Editing a three-helix minibinder against an FHA domain-containing protein

The target is an FHA domain-containing protein from unclassified Microbacterium, and the sequence shown may be only one domain of it.
Target sequence: MPAFRTDDGTVTPVDRIGYIGRRPSAPDEHPDALLVTVPDEDRSVSRSHGRFGVTNAQLWYEDLGSGNGSILELPDGRSTTLTPHQRVSLPTGSQLIIGSHTVQIVEHRG
Starting binder sequence: GLSEAALASYKTEIRPYWREFYDFKQELRENGASEELLKRFRDYRKRFAEEMKDKMAALEANAGNAKARSLLLIAQRLQRNIEDLERKIKEALQ

Folding the sequences together gives this model.
């Protein structure tokens, strides 16, 4: 299944909707949401920077109007700044760059 | 090429610039623009440009390394954010 690998090496398998940020929180409609906390020493990541999930076995991500934006680097090295509030697919081997932090998109076999 | 230690050092060296950028955003939001804010922000921009010039060039020269590519994108994003904020401060002073 798809997973995030954060800068500290932590791997978070994604099997449901989640939120990533400096201090993410689960909304009432998704009380079981995955929460991926990115350390906040440099203040480059918004509290609720983005959300993610899996639809048809494909990991997706949506920037929630973060202060510093999100960048997707595809496996071939091409990159793009993501449009806020628009879902994009995150292929395995991609990197998601939020503020000064990198999140790798990996395949996890549990 | 760039060593893992050099890449880690570059990441550590850029973090204070991200924090200082956040502090300028907060000052503009809370206190509004001033000529003094603009001058301090321009000095900050110059310090960032001077320190990061050779590091960004080294990262570009090492684009085969995924960590070098990510660090370059991180530095370039802050560079664009700095340019955008300076423009906002100038506009607020009109």
Every structure and every change in binding described here was computed, not measured at the bench.

The first mutant combined two edits in the binder's helix 1, R to E at position 19 and Y to I at position 22. Together they were expected to hurt binding, so the starting design remained the parent sequence, the best so far, from which each next mutant was made. R19 had packed against the target's loop residues D42 and R43, and Y22 against R43. No reliable placement was predicted for the mutant, so its contacts are unknown. E19 would bring negative charge close to D42, a likely penalty, but the pair cannot be separated.

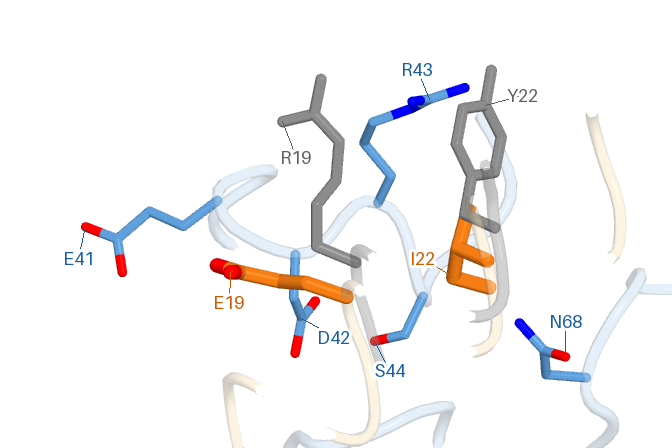
R to E at position 19 and Y to I at position 22, with the old side chains in gray, the new ones in orange and the target's E41, D42, R43, S44 and N68 in blue. Dashes in these pictures mark polar contacts in a single prediction; only those that persist from model to model count as bonds in the text.

The next mutant carried L to M at position 73, in the binder's helix 3. Predicted binding was reduced, and the parent sequence stayed as it was. L73 had packed against E73, S79 and I97 on the target's strands. The modelled position of M73 was too uncertain to read contacts from. Methionine is also hydrophobic but more flexible, and holding it in place may cost more.

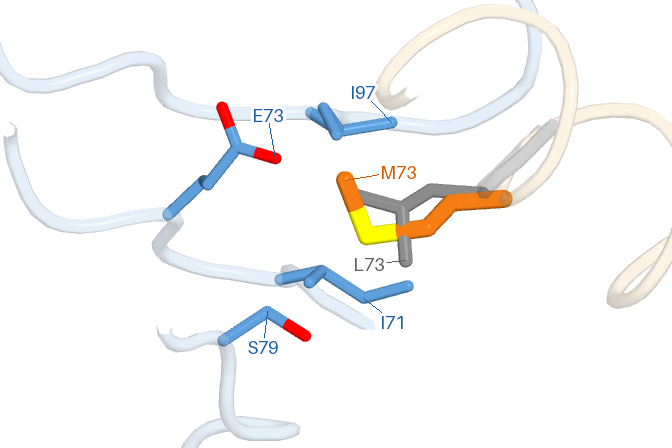
L to M at position 73, beside the target's I71, E73, S79 and I97.

Next came R to L at position 69, also in helix 3. This mutant was predicted to bind more weakly and was not kept. In the parent sequence, R69 packed on the target's E73 and formed a salt bridge with it. How L69 would sit was not resolved, but leucine has no charge with which to answer E73, which probably explains the loss.

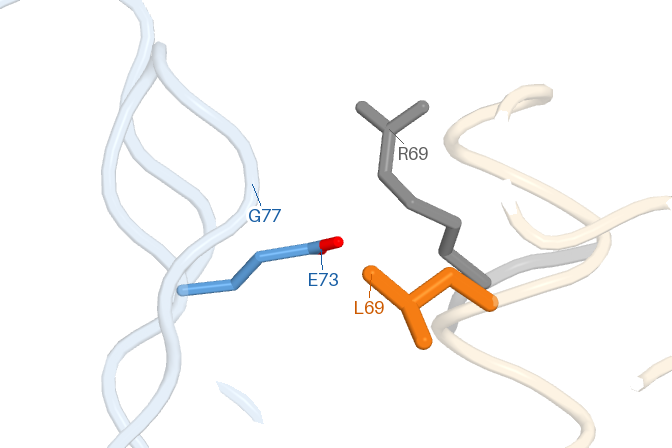
R to L at position 69, with the target's E73 and G77.

At position 81, further along helix 3, N was changed to Q. The edit was expected to hurt binding badly, and N81 was retained. N81 had formed a hydrogen bond with the target's loop residue N68. Glutamine carries the same amide group on a longer side chain, so the extra length may have spoiled the fit; the model offered no trustworthy view of the new contacts.

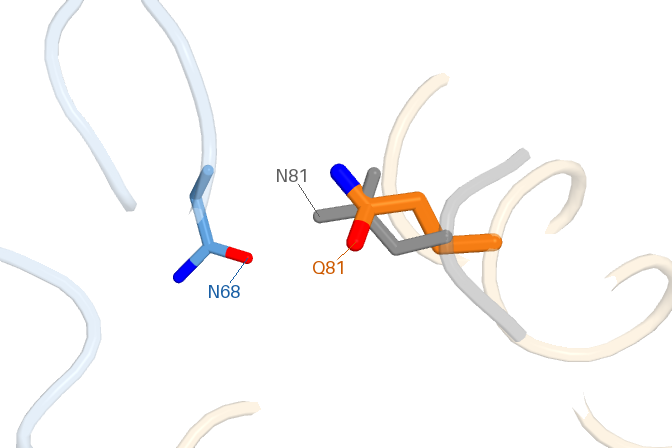
N to Q at position 81, facing the target's N68.

Position 69 was edited again, this time R to N. Predicted binding was greatly reduced, a larger drop than with leucine, and R69 stayed. The salt bridge to the target's E73 was again at stake. Asparagine is polar but uncharged and much shorter than arginine, so it probably could not replace that interaction, although its placement was not predicted with any certainty.

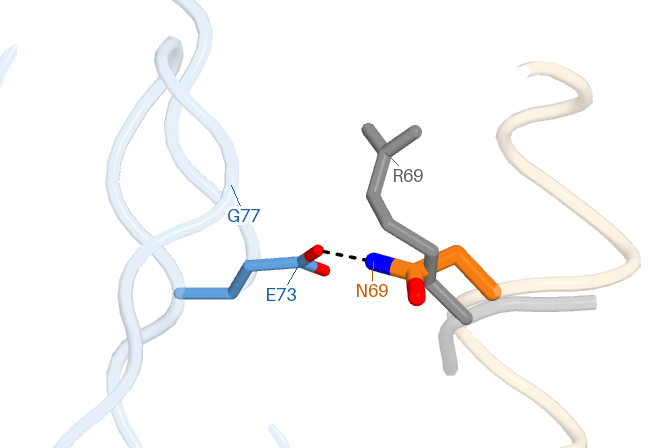
R to N at position 69, with the target's E73 and G77.

The next edit was R to I at position 77, in helix 3. Predicted binding was essentially unchanged, and the parent sequence was not altered. The side chain of R77 had formed a hydrogen bond to the backbone of the target's N68 while packing on I71. I77 kept the packing but lost the hydrogen bond, and the binder's S70 also lost its hydrogen bond to the target's Q95. A hydrophobic side chain suits I71, which may have offset those losses.

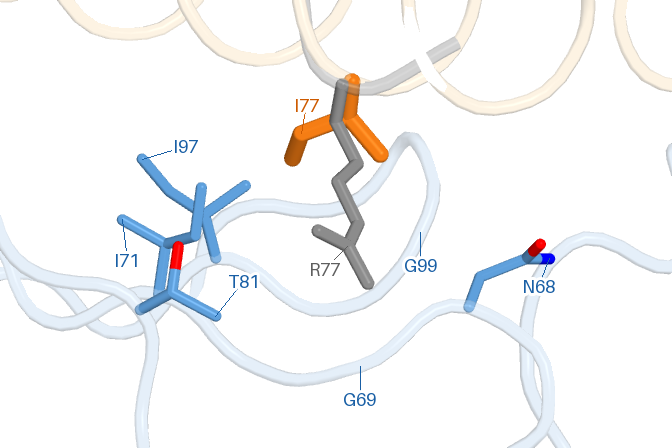
R to I at position 77, among the target's N68, G69, I71, T81, I97 and G99.

Position 19 was then changed from R to K. This mutant was predicted to bind more weakly, and R19 was kept. R19 packed on the target's D42 and R43, despite having the same charge as R43. Lysine keeps the positive charge, so charge alone does not seem to be enough; arginine's larger, flatter end group may simply make better contact. The mutant's own contacts could not be read with confidence.

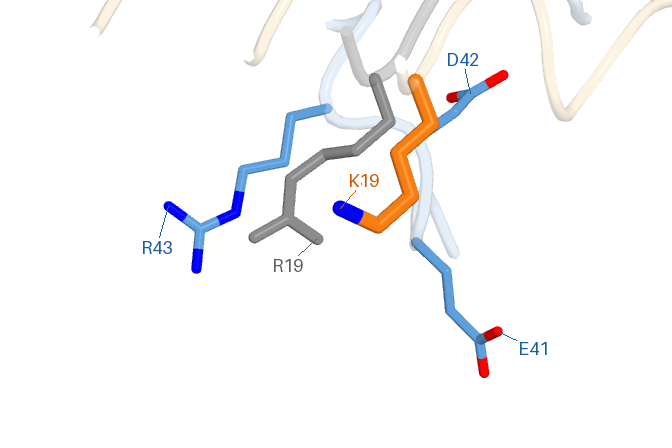
R to K at position 19, near the target's E41, D42 and R43.

Two helix 1 edits came together in the next mutant, W to F at position 18 and Y to H at position 22. Predicted binding was improved, and the pair was carried forward into a new parent sequence. W18 had packed on the target's S44, N68, G99 and S100; F18 kept all of these but N68 and added D42. H22 packed on R43, as Y22 had. Smaller aromatic rings may fit these loops with less crowding, but neither edit can be credited alone.

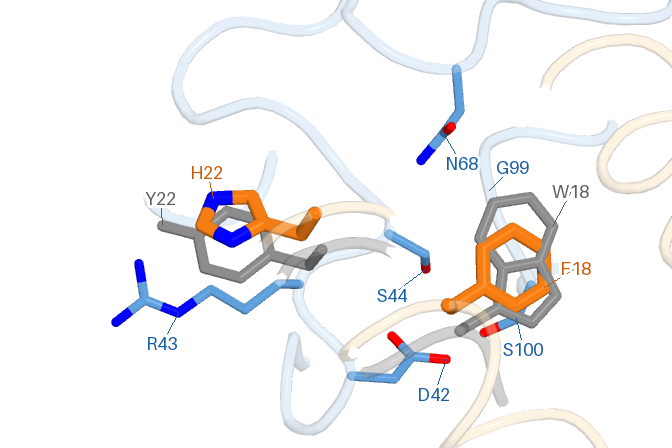
W to F at position 18 and Y to H at position 22, with the target's D42, R43, S44, N68, G99 and S100.

The next mutant had I to F at position 74, in helix 3. It was expected to hurt binding severely, and I74 remained. In the parent sequence, I74 packed on the target's strand residue I97 and loop residue S100. Phenylalanine is also hydrophobic but bulkier, so there may be no room for it here. The model did not settle on a clear arrangement for this mutant.

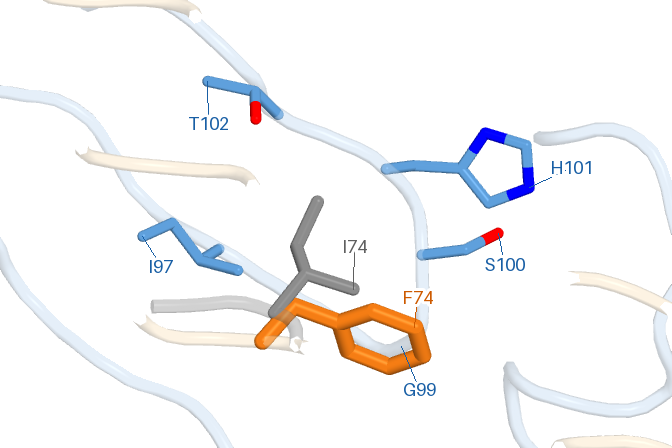
I to F at position 74, with the target's I97, G99, S100, H101 and T102.

R to F at position 19 was then combined with I to V at position 74. The pair was predicted to bind far more weakly, and neither edit was kept. R19 now packed on D42, its side chain formed a hydrogen bond to the backbone of E41, and its own backbone formed one with the backbone of D42. I74 packed on I97 and S100. Phenylalanine cannot supply the side-chain hydrogen bond or the charge, a plausible part of the loss, but the effect of V74 is not isolated, and the new contacts were not dependable.

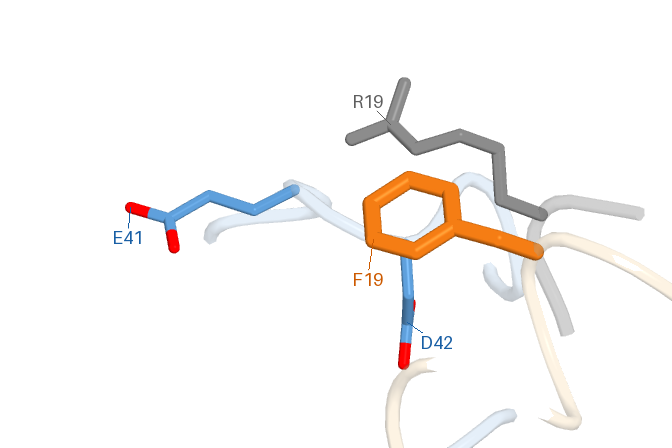
R to F at position 19, one edit of the pair, with the target's E41 and D42.

Another pair followed in helix 1, F to M at position 18 and R to K at position 19. Predicted binding fell sharply, and the parent sequence was left alone. F18 had packed on the target's D42, S44, G99 and S100, while R19 held E41 and D42 as before. Methionine lacks an aromatic ring, which may matter at position 18. Lysine at position 19 had already looked unfavorable in the earlier parent sequence, so the damage cannot be assigned to one edit, and no firm contacts were predicted.

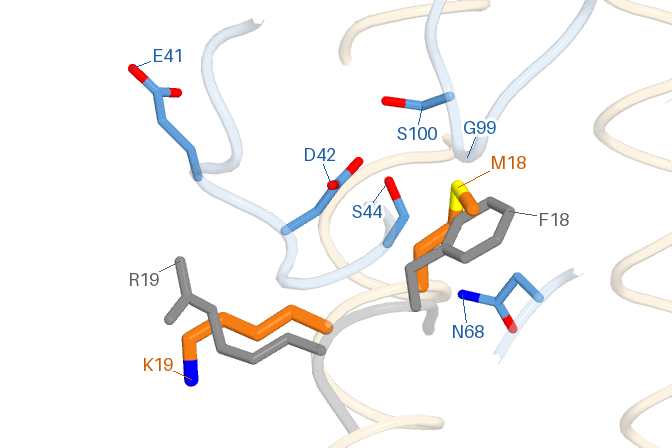
F to M at position 18 and R to K at position 19, with the target's E41, D42, S44, N68, G99 and S100.

K to R at position 25, near the end of helix 1, was the next edit. It was expected to help, and R25 joined the parent sequence. K25 had made only slight contact with the target's loop residues G67 and N68. R25 packed on G67 and formed a hydrogen bond with N68. Both side chains are positively charged, so the gain more likely comes from arginine's larger end group, which can form more hydrogen bonds.

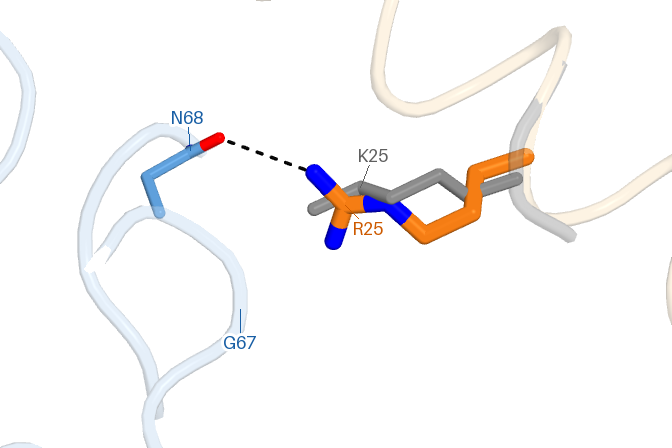
K to R at position 25, with the target's G67 and N68.

Position 22 was changed from H to Q. Predicted binding was reduced, so H22 stayed. The contacts do not explain this well. Q22 still packed on the target's R43, the binder's D23 gained a salt bridge with R43, and R25 gained a hydrogen bond to the backbone of G67. R19 moved away from R43, losing its packing there along with the closeness of like charges. One possible reason is that glutamine lacks histidine's aromatic ring.

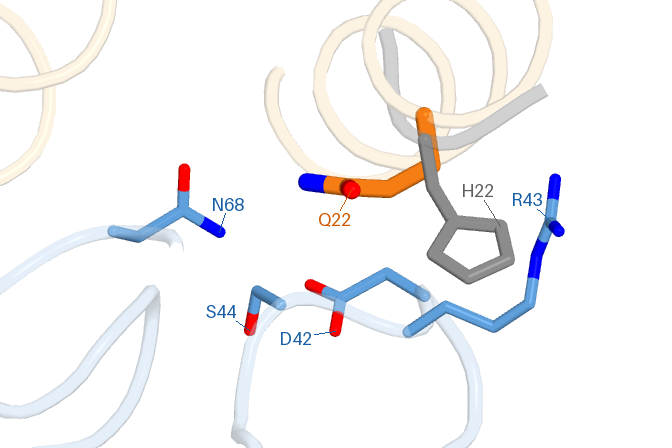
H to Q at position 22, with the target's D42, R43, S44 and N68.

The next mutant returned to position 77 with R to N. It was predicted to bind more tightly, and N77 was carried forward. Although much shorter than arginine, N77 kept both the hydrogen bond to the backbone of the target's N68 and the packing on I71. Elsewhere, I74 lost its contact with I97. A compact, uncharged side chain that still forms the hydrogen bond may suit this spot better than the long, charged one.

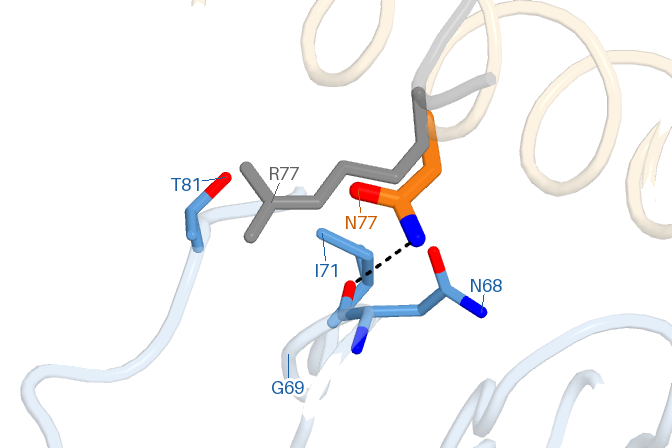
R to N at position 77, with the target's N68, G69, I71 and T81.

P to A at position 16, in helix 1, came next. Predicted binding was about the same, and P16 was kept. Neither residue made a lasting contact with the target. Around them, R15 gained hydrogen bonds to S100 and H101, and R25 gained one to the backbone of G67, while R19 lost its packing on R43 and N81 its hydrogen bond to N68. These gains and losses may roughly cancel.

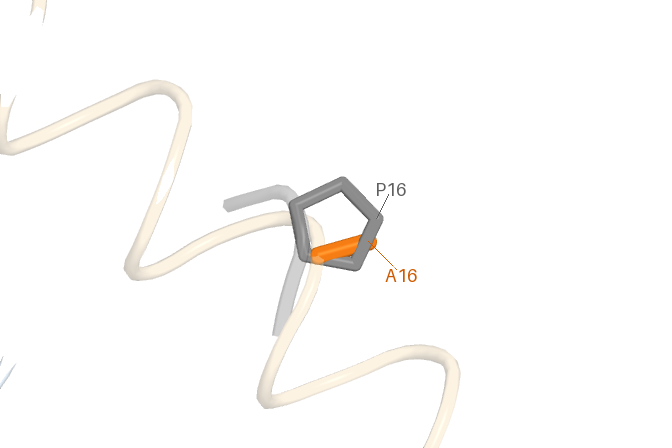
P to A at position 16, where no target residue is close enough to be drawn.

The next edit, N to K at position 31, also lay away from the target. It was expected to make no real difference, and N31 stayed. Neither side chain held any steady contact with the target. R25 gained hydrogen bonds to N68 and to the backbone of G67, yet the prediction did not improve, and the contacts do not show why.

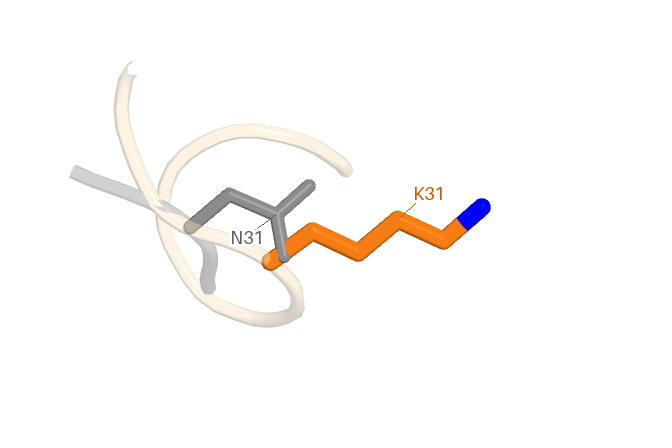
N to K at position 31, where no target residue is close enough to be drawn.

R to K at position 15, in helix 1, was then paired with N to S at position 81, in helix 3. The pair was predicted to bind more weakly, and neither edit was kept. K15 still packed on the target's D42 and added a salt bridge to it. N81 had packed on N68 and formed hydrogen bonds to both its side chain and its backbone; S81 kept only the side-chain one. F18 also lost its contact with D42. Serine's smaller side chain may hold N68 less fully, though the two edits were not tested apart.

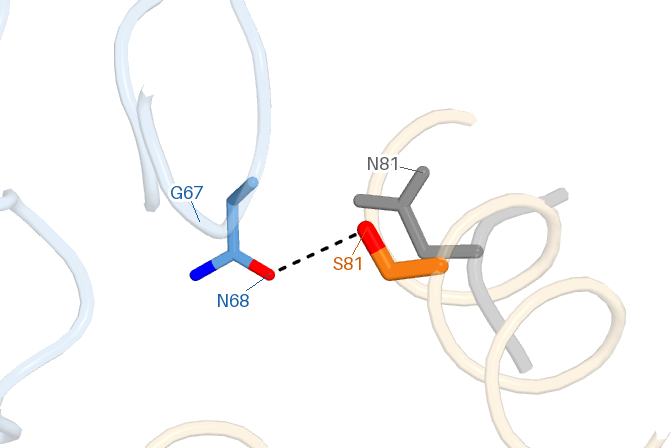
N to S at position 81, one edit of the pair, with the target's G67 and N68.

Position 18 was changed once more, from F to Y. This was expected to hurt binding greatly, and F18 was kept. In the parent sequence, F18 packed on the target's D42, S44, N68, G99 and S100. Tyrosine keeps the aromatic ring but adds a polar hydroxyl group, which may be poorly accommodated in such a closely packed place. The mutant itself had no well-defined predicted placement.

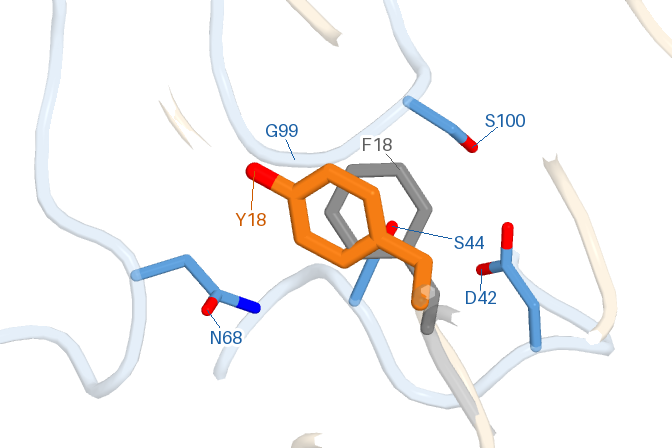
F to Y at position 18, laid onto the earlier design's pose, with the target's D42, S44, N68, G99 and S100.

No further edits were tried, so the best design is the parent sequence carrying F18, H22, R25 and N77. It is predicted to bind far more tightly than the starting design, through an interface the model places with confidence.
Final binder sequence: GLSEAALASYKTEIRPYFREFHDFRQELRENGASEELLKRFRDYRKRFAEEMKDKMAALEANAGNAKARSLLLIAQNLQRNIEDLERKIKEALQ

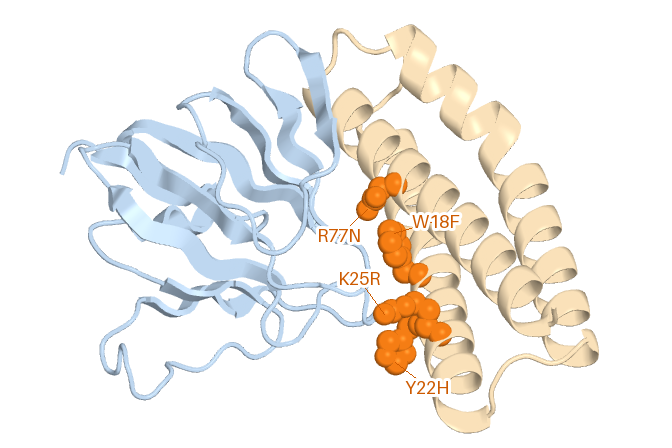
The whole final complex, with the target in pale blue, the binder in pale orange and the side chains that differ from the start as orange spheres.

What this target wants, as far as the predictions go, is a binder whose helices 1 and 3 reach its loops with well-sized polar and aromatic side chains and its strands with a few hydrophobic ones. On helix 1, the predictions favor phenylalanine at position 18, packed among D42, S44, N68, G99 and S100. Tyrosine there looked very poor; methionine did too, but only alongside a second edit. Arginine is favored at position 19, where lysine alone was worse and glutamate and phenylalanine failed in pairs. Histidine is preferred to glutamine at position 22, against R43, and arginine to lysine at position 25, by G67 and N68.

On helix 3, position 69 calls for a positive charge to meet E73; leucine and asparagine both lost it. Position 73 favors leucine over methionine beside E73, S79 and I97. Position 74 favors isoleucine and disfavors the bulkier phenylalanine, while valine was never tested alone. At position 77, asparagine, which packs on I71 and bonds to the backbone of N68, was preferred to arginine, and isoleucine did about as well as arginine. Position 81 wants asparagine for N68: glutamine was much worse, and serine was worse in a pair.

K11 with D7, R15 with D42, and S70 with Q95 also appear in the final interface, but K11 and S70 were never edited, and R15 only in a pair, so their importance remains open. Positions 16 and 31, away from the target, tolerated the single changes tried. The main things to avoid are losing the charge opposite E73, and assuming that a similar side chain will do: one extra methylene at position 81 or one hydroxyl at position 18 was enough to spoil the prediction.